# Side-chain replacements in a nanobody against a SWIM-type domain-containing protein

The target was a SWIM-type domain-containing protein from *Frigoriglobus tundricola*.

Target sequence: MSATFTGVLPARKSSKHSAIQWRPVTDDTHVAGVLTIHTDRASVAYTVSEFPTDWPGRGFLLAKETAGTEPESERYSVFCAAAGPWGDTCDCKGFTYKATCKHVDAVRALVGNAWL

Starting nanobody, numbered sequentially along its chain: QVQLQESGGGLVMTGGSLRLSCAVSGRVSSNLNMAWFRQAPGKEREFVSGMRWDGGSTYSADSVKDRFTISRDKTKNTVYLQMNSLKPEDTAVYYCAAYELRRDRLTDTPYLRGYWGQGTQVTVSS

Modelled complex:
Amino acid sequence: MSATFTGVLPARKSSKHSAIQWRPVTDDTHVAGVLTIHTDRASVAYTVSEFPTDWPGRGFLLAKETAGTEPESERYSVFCAAAGPWGDTCDCKGFTYKATCKHVDAVRALVGNAWL
Amino acid sequence: QVQLQESGGGLVMTGGSLRLSCAVSGRVSSNLNMAWFRQAPGKEREFVSGMRWDGGSTYSADSVKDRFTISRDKTKNTVYLQMNSLKPEDTAVYYCAAYELRRDRLTDTPYLRGYWGQGTQVTVSS
């Protein structure tokens, strides 16, 4: 039976409080676990995998889970810079526009808690 | 595919100012992250200041945030580091750096592409 970890992300000017749930997966060599992000609009689950980087830091791929059998194209890549959170980046529209997003905040929280 | 070349280093007295330049050439995308790092003799390379190429927020290390300012001029494809109130502890080789999060168009596989300049020496005399 897998453990589930929970946390709360800080509020940002453009978003309400967010909560996360993390369920690590140990029986899959490609997937590190399932991250669920709860916002005031929705709860969205992502499978999380790590990809190698040539730059100091860690890269993660968040693949949005769907109810249907067909894969969705909504996948977001997150980079957590070793130099500190200022260097974090995500390829989602929110980060592209605002330089912050729930995906970076959530993954940075997972890394900071050593759950990743 | 992106090349970075620093200039503007040199010898300066304590309390002085210096502006470093980083010429950016090659294929430059809007999501490129730009940064300055520095490395003093016998120390690890450390972050100084950063910004996205397309603009927006800038970030600086606490030790320099009230003295150093990063900026860029898109028409000259150049990133700058304005260094004011320089101290002997600012003596280091300063590196322009860039990185971007990319996806392989054929496989949709993410990767990170990073670039470093050759470095320019800044020496602050007491």
């Amino acid at each position: 039976m897998s453990a589930t970890f929970t946390g709360v992300l800080p509020a940002r000017k453009s978003s309400k409080h967010s909560a996360i749930q993390w369920r690590p997966v140990t029986d899959d060599t490609h997937v590190a676990g399932v991250l669920t992000i709860h916002t005031d609009r929705a709860s969205v689950a992502y499978t999380v995998s790590e990809f190698p980087t040539d730059w100091p830091g860690r890269g993660f791929l968040l693949a949005k889970e769907t109810a249907g059998t067909e894969p969705e194209s909504e996948r977001y890549s997150v980079f957590c810079a070793a130099a500190g959170p200022w260097g974090d980046t995500c390829d989602c529209k929110g980060f592209t526009y605002k330089a912050t997003c729930k995906h970076v905040d959530a993954v940075r929280a997972l890394v900071g808690n050593a759950w990743l | 595919q992106v090349q970075l070349q620093e200039s503007g280093g040199g010898l300066v007295m304590t309390g002085g100012s210096l502006r470093l330049s980083c010429a950016v050439s090659g294929r430059v995308s809007s999501n490129l992250n730009m940064a300055w790092f520095r490395q003093a003799p016998g120390k690890e390379r450390e972050f100084v200041s950063g910004m996205r190429w397309d603009g927006g927020s800038t970030y600086s290390a606490d030790s320099v945030k009230d003295r150093f300012t990063i900026s860029r001029d898109k028409t000259k494809n150049t990133v700058y580091l304005q260094m004011n109130s320089l101290k002997p502890e600012d003596t280091a080789v300063y590196y322009c750096a860039a990185y971007e999060l990319r996806r392989d168009r054929l496989t949709d596989t993410p990767y990170l592409r990073g670039y470093w300049g050759q470095g320019t020496q800044v020496t602050v005399s007491s």

None of these binders was made or assayed, and all structures and binding effects were computed.

## Binder loops facing target Trp55 and Thr89

The first variant combined p.Arg52Lys in CDR2 with p.Tyr99Arg, p.Leu101Gly and p.Tyr115Ile in CDR3, and ranked far lower than the starting design. Binder Tyr99 had rested against target Trp55 and Phe79 and hydrogen-bonded to the Gly87 backbone, while binder Leu101 had covered target Phe51, Ser77, Thr89 and Cys90. Binder Arg52 had bonded to the backbone of target Thr96. Lost hydrophobic packing was a plausible cause, but no reliable complex emerged and no single replacement could be blamed.

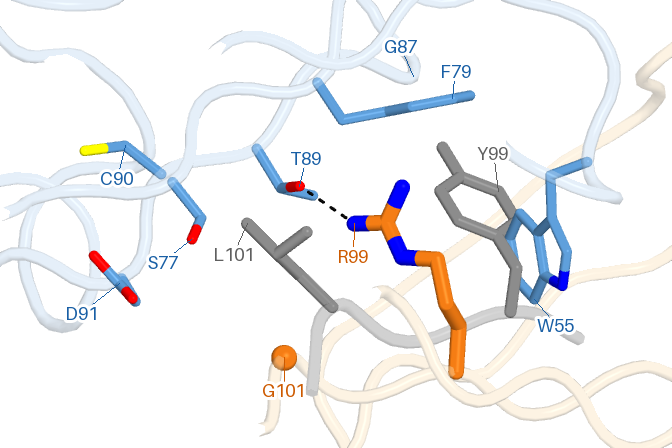
Replacements p.Tyr99Arg and p.Leu101Gly, with old side chains gray, new ones orange and target residues, including Trp55, Phe79 and Thr89, blue. Throughout, dashed lines are the polar contacts of just the one model drawn; the discussion ignores those that don't recur across predictions.

Predicted binding was reduced by p.Asn31Thr and p.Asn33Arg in CDR1, made with p.Tyr99Met and p.Tyr111Ser in CDR3. Of the original residues, only Tyr99 had substantial target contacts. Methionine lacked its ring and hydroxyl, which may have mattered, although the variant's position on the target was uncertain.

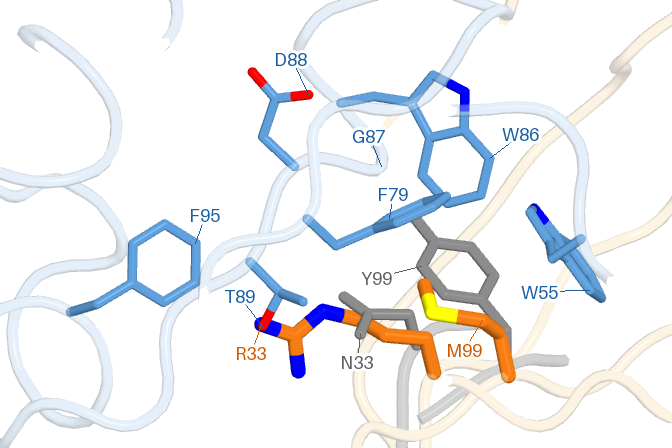
Replacements p.Tyr99Met and p.Asn33Arg with target Trp55, Phe79, Trp86 and Thr89.

## CDR3 around target Arg75 and Phe51

With p.Ala98Trp and p.Asp108Tyr, the nanobody was less likely to bind, by the model. Binder Asp108 had formed a salt bridge with target Arg75, whereas tyrosine lay against target Glu72. Tryptophan at 98, like alanine, only grazed target Trp55, so its bulk apparently did not compensate for the missing charge pair.

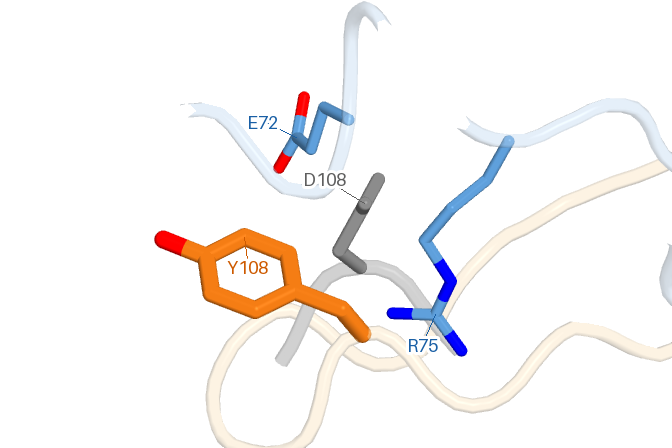
Replacement p.Asp108Tyr with target Glu72 and Arg75.

The pair p.Asp108Gly and p.Pro110Gly lowered predicted affinity. The salt bridge disappeared, as did the proline's close fit against target Phe51 and Leu61, and binder Arg103 lost its hydrogen bond to target Ser77. New packing by binder Tyr59 and Leu101 was insufficient, perhaps because two glycines also loosened the loop.

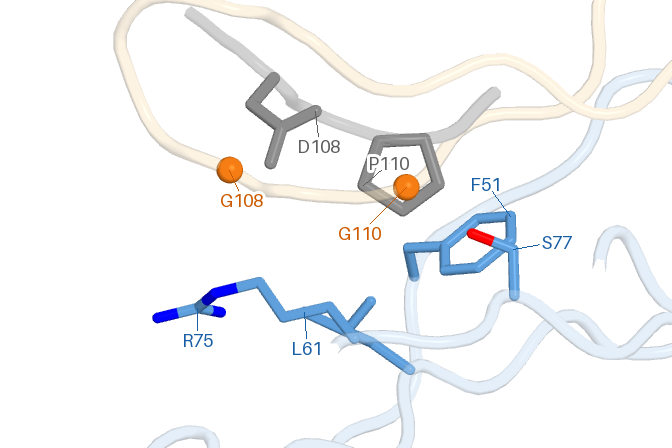
Replacements p.Pro110Gly and p.Asp108Gly with target Phe51, Leu61, Arg75 and Ser77.

After p.Arg103Lys, predicted binding was essentially unchanged, and arginine was retained. It had formed a salt bridge with target Asp91 and hydrogen bonds to target Ser77 and the Arg75 backbone, whereas lysine scarcely reached the target. Relief of the repulsion between the two arginines may have offset those losses.

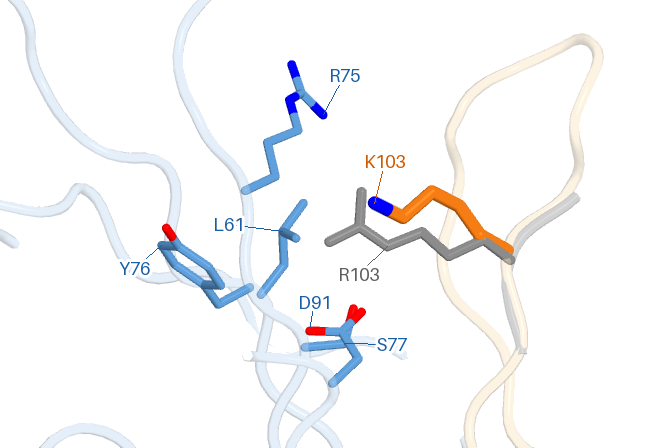
Replacement p.Arg103Lys with target Arg75, Ser77 and Asp91.

A variant carrying p.Ala98Leu, p.Tyr99Leu, p.Asp108Trp and p.Tyr111Met had far lower predicted affinity. It removed both the tyrosine that bonded to target Gly87 and the charge that paired with target Arg75. No dependable structure was obtained, and the individual effects could not be separated.

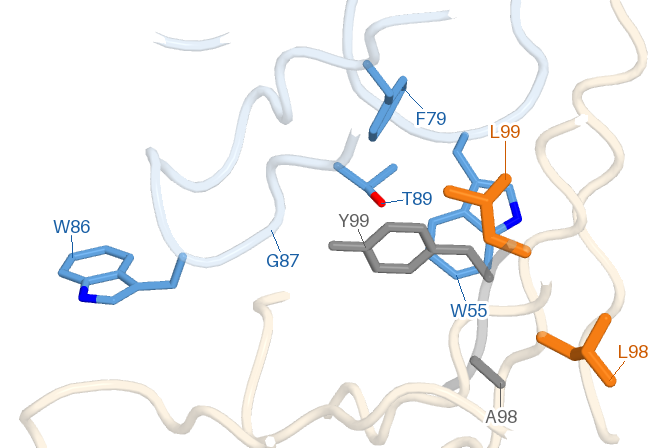
Replacements p.Tyr99Leu and p.Ala98Leu with target Trp55, Phe79, Trp86 and Gly87.

On its own, p.Tyr111Ser ranked higher and succeeded the starting design as the running best. Both side chains merely brushed target Phe51, so the contacts did not explain the gain. In the second variant, its companions had presumably masked any benefit.

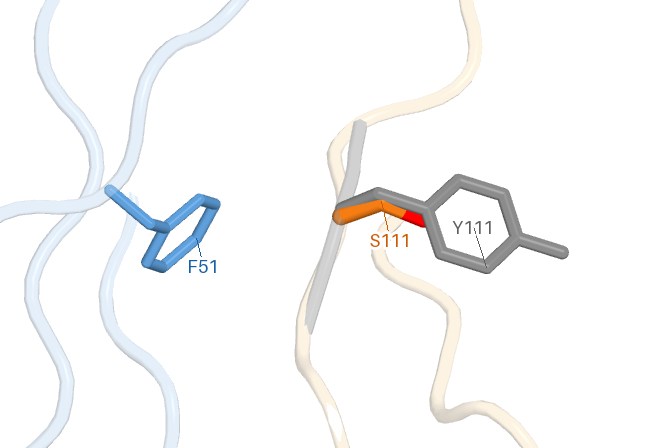
Replacement p.Tyr111Ser with target Phe51.

Introducing p.Ala97Pro and p.Asp108Phe greatly reduced predicted binding. Binder Ala97 had sat against target Trp55 at the base of CDR3, where proline could distort the backbone, and phenylalanine could not supply the salt bridge to target Arg75. Both explanations were tentative, since the variant could not be placed reliably.

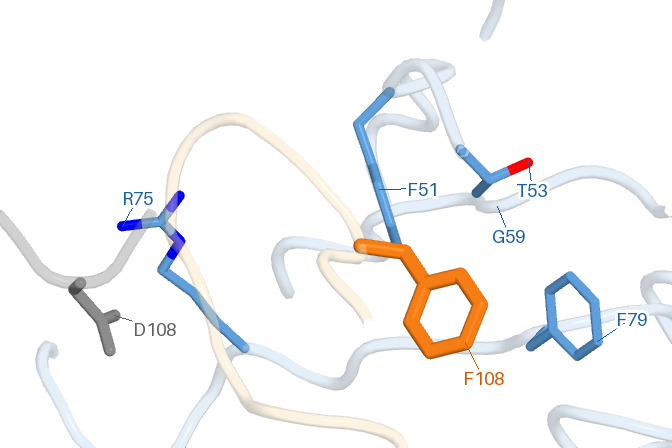
Replacement p.Asp108Phe, laid onto the earlier design's pose, with target Phe51, Arg75 and Phe79.

## The surface around target Trp86 and Gly87

Together, p.Tyr99Leu and p.Tyr115Phe improved predicted binding, and both were carried forward. Leucine gave up the contact with target Phe79 and the hydrogen bond to Gly87, but nestled against target Trp55, Trp86 and Gly87. Target Trp86 also lost binder Tyr59 while gaining binder Asn33, Ala35 and a hydrogen bond with the Met34 backbone, suggesting that the smaller side chain let it settle against CDR1. Binder position 115 remained at the fringe of target Trp55.

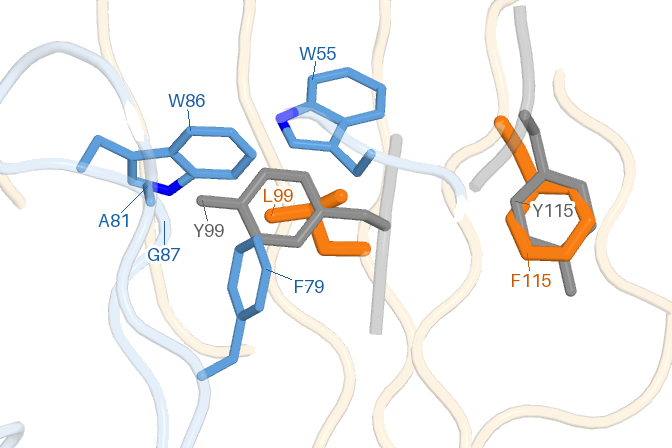
Replacements p.Tyr99Leu and p.Tyr115Phe with target Trp55, Phe79, Trp86 and Gly87.

The reversion p.Leu99Tyr ranked lower than the running best. Tyrosine recovered its bond to target Gly87, but the new CDR1 contacts with target Trp86 vanished. Because Phe115 remained, this comparison isolated leucine as the preferred residue in this background.

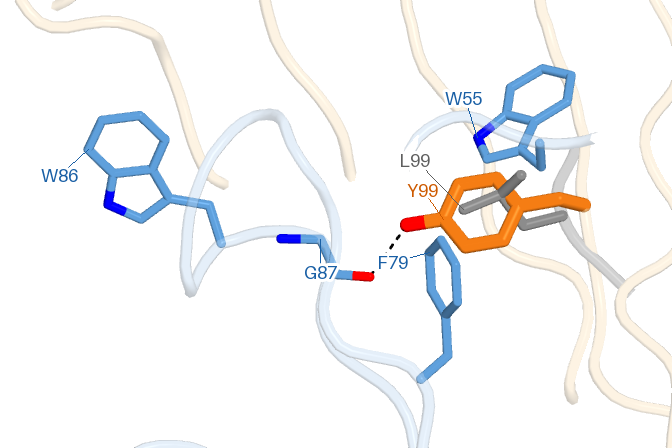
Replacement p.Leu99Tyr with target Trp55, Phe79, Trp86 and Gly87.

Combining p.Asn31His, p.Tyr59Leu, p.Ala97Pro and p.Leu99Phe made binding far less likely, by the model. In the running best, binder Asn31 had contacted target Asp91, and binder Tyr59 had met target Pro85. The variant had no trustworthy binding geometry. Proline at 97 again accompanied a large drop, though it was never tested alone.

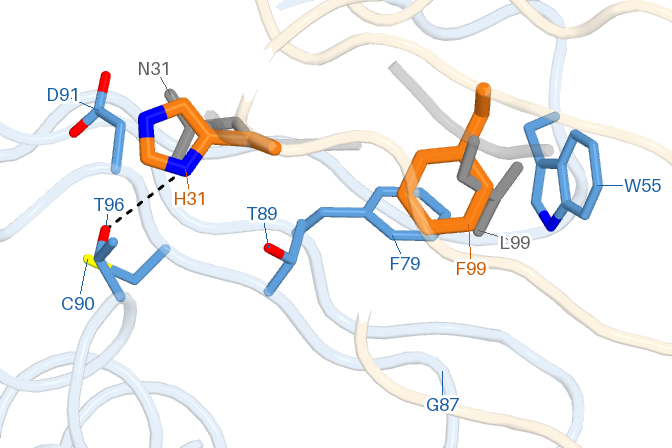
Replacements p.Leu99Phe and p.Asn31His with target Trp55, Phe79, Gly87 and Asp91.

The single replacement p.Asn33Tyr gave far lower predicted affinity. Binder Asn33 had lain against target Trp86, and with tyrosine no convincing complex was found. A large ring probably crowded this site, as arginine may have done earlier.

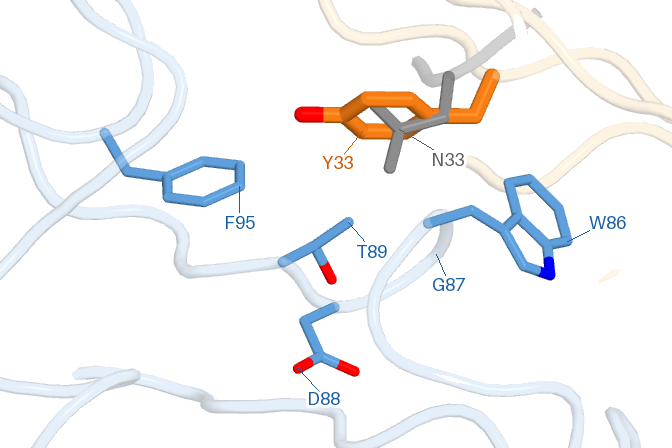
Replacement p.Asn33Tyr with target Trp86, Gly87, Asp88 and Thr89.

## The target segment from Gly87 to Ala99

Predicted binding was reduced when p.Asn31Thr accompanied p.Leu99Tyr. Threonine made no lasting contact in place of the one with target Asp91. Tyrosine again came with the loss of CDR1 contacts to target Trp86, which could account for the decline.

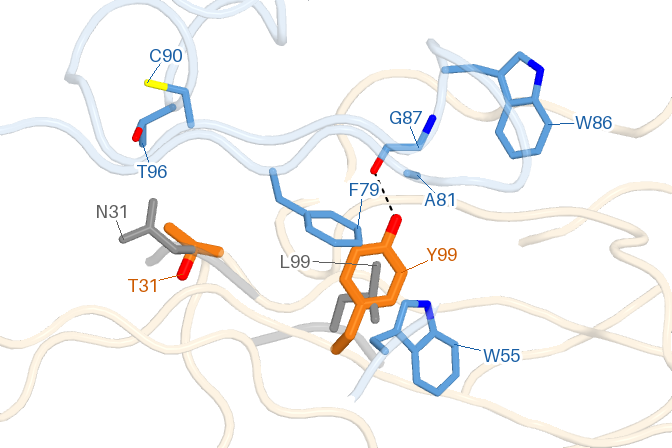
Replacements p.Leu99Tyr and p.Asn31Thr with target Trp55, Phe79, Trp86 and Gly87.

A variant with p.Asn31Thr, p.Asn33Val, p.Gly55Ile and p.Leu99Tyr ranked higher and became the running best. In CDR2, isoleucine packed against target Thr96 and Ala99, where glycine had offered almost nothing. Valine at 33 only skimmed the target, but binder Arg52 gained hydrogen bonds to the backbones of target Trp86 and Asp88. Binder Thr31 contacted target Asp91 and bonded through its backbone to target Thr89, while binder Tyr99 again bonded to target Gly87. Only Val33 and Ile55 distinguished this variant from the preceding one, so the credit belonged to that pair, in unknown shares.

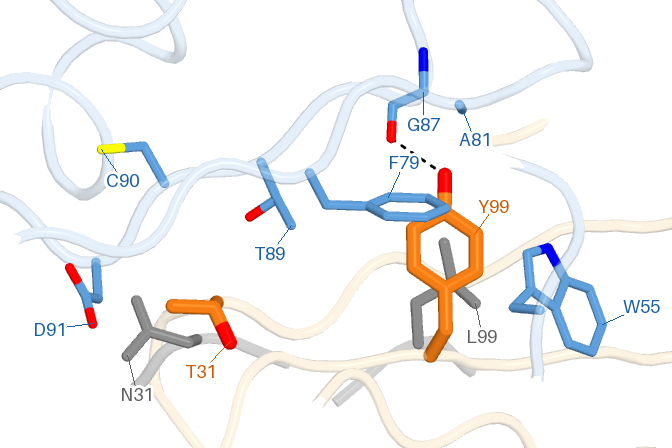
Replacements p.Leu99Tyr and p.Asn31Thr with target Trp55, Phe79, Thr89 and Asp91.

With p.Tyr99Phe and p.Leu101Arg, predicted affinity was far lower. Phenylalanine stayed against target Trp55 and Phe79 but lacked the hydroxyl to bond with Gly87. Arginine kept leucine's neighbours, reached target Asp91 and bonded to target Thr89, while binder Thr31 lost both of those partners and binder Arg103 lost its bond to the target Arg75 backbone. The new arginine may therefore have displaced useful interactions, although neither replacement was isolated.

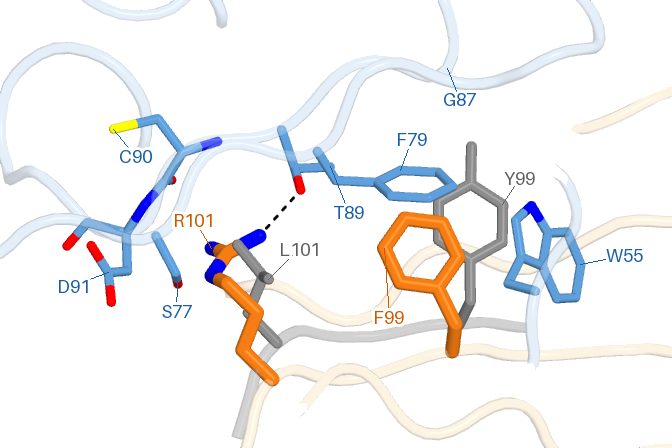
Replacements p.Leu101Arg and p.Tyr99Phe with target Trp55, Phe79, Thr89 and Asp91.

## The interface as a whole

The best design carried p.Asn31Thr, p.Asn33Val, p.Gly55Ile, p.Tyr111Ser and p.Tyr115Phe. It ranked far higher than the starting nanobody, and its interface was predicted with confidence.

Final sequence: QVQLQESGGGLVMTGGSLRLSCAVSGRVSSTLVMAWFRQAPGKEREFVSGMRWDIGSTYSADSVKDRFTISRDKTKNTVYLQMNSLKPEDTAVYYCAAYELRRDRLTDTPSLRGFWGQGTQVTVSS

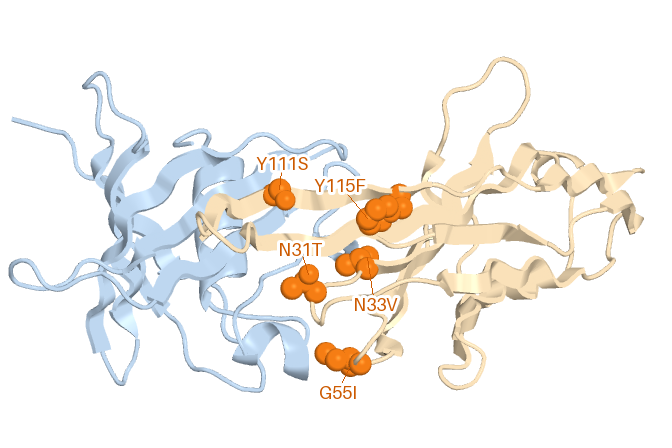
The final complex, with the target pale blue, the binder pale orange and side chains that differ from the start as orange spheres.

The predictions favored a binder that covered the target's aromatic residues with hydrophobic side chains. Binder Phe37, Ala97, Tyr99, Leu112 and Trp116 surrounded target Trp55, binder Phe47 and Tyr59 met target Trp86, and binder Pro110 lay on target Phe51 and Leu61. At the polar edge, the favored designs kept Asp108 opposite target Arg75 and Leu101 beside target Thr89 and Cys90, while position 103 accepted arginine or lysine.

Position 99 depended on its surroundings: leucine was preferred alongside Asn33 and Gly55, whereas tyrosine served in the best design, with Thr31, a compact Val33 and a hydrophobic Ile55. Serine was preferred to tyrosine at 111. The predictions disfavored a bulky ring at 33 and, on evidence from combined replacements only, proline at 97, glycine or arginine at 101, glycine at 110 and removal of the negative charge at 108.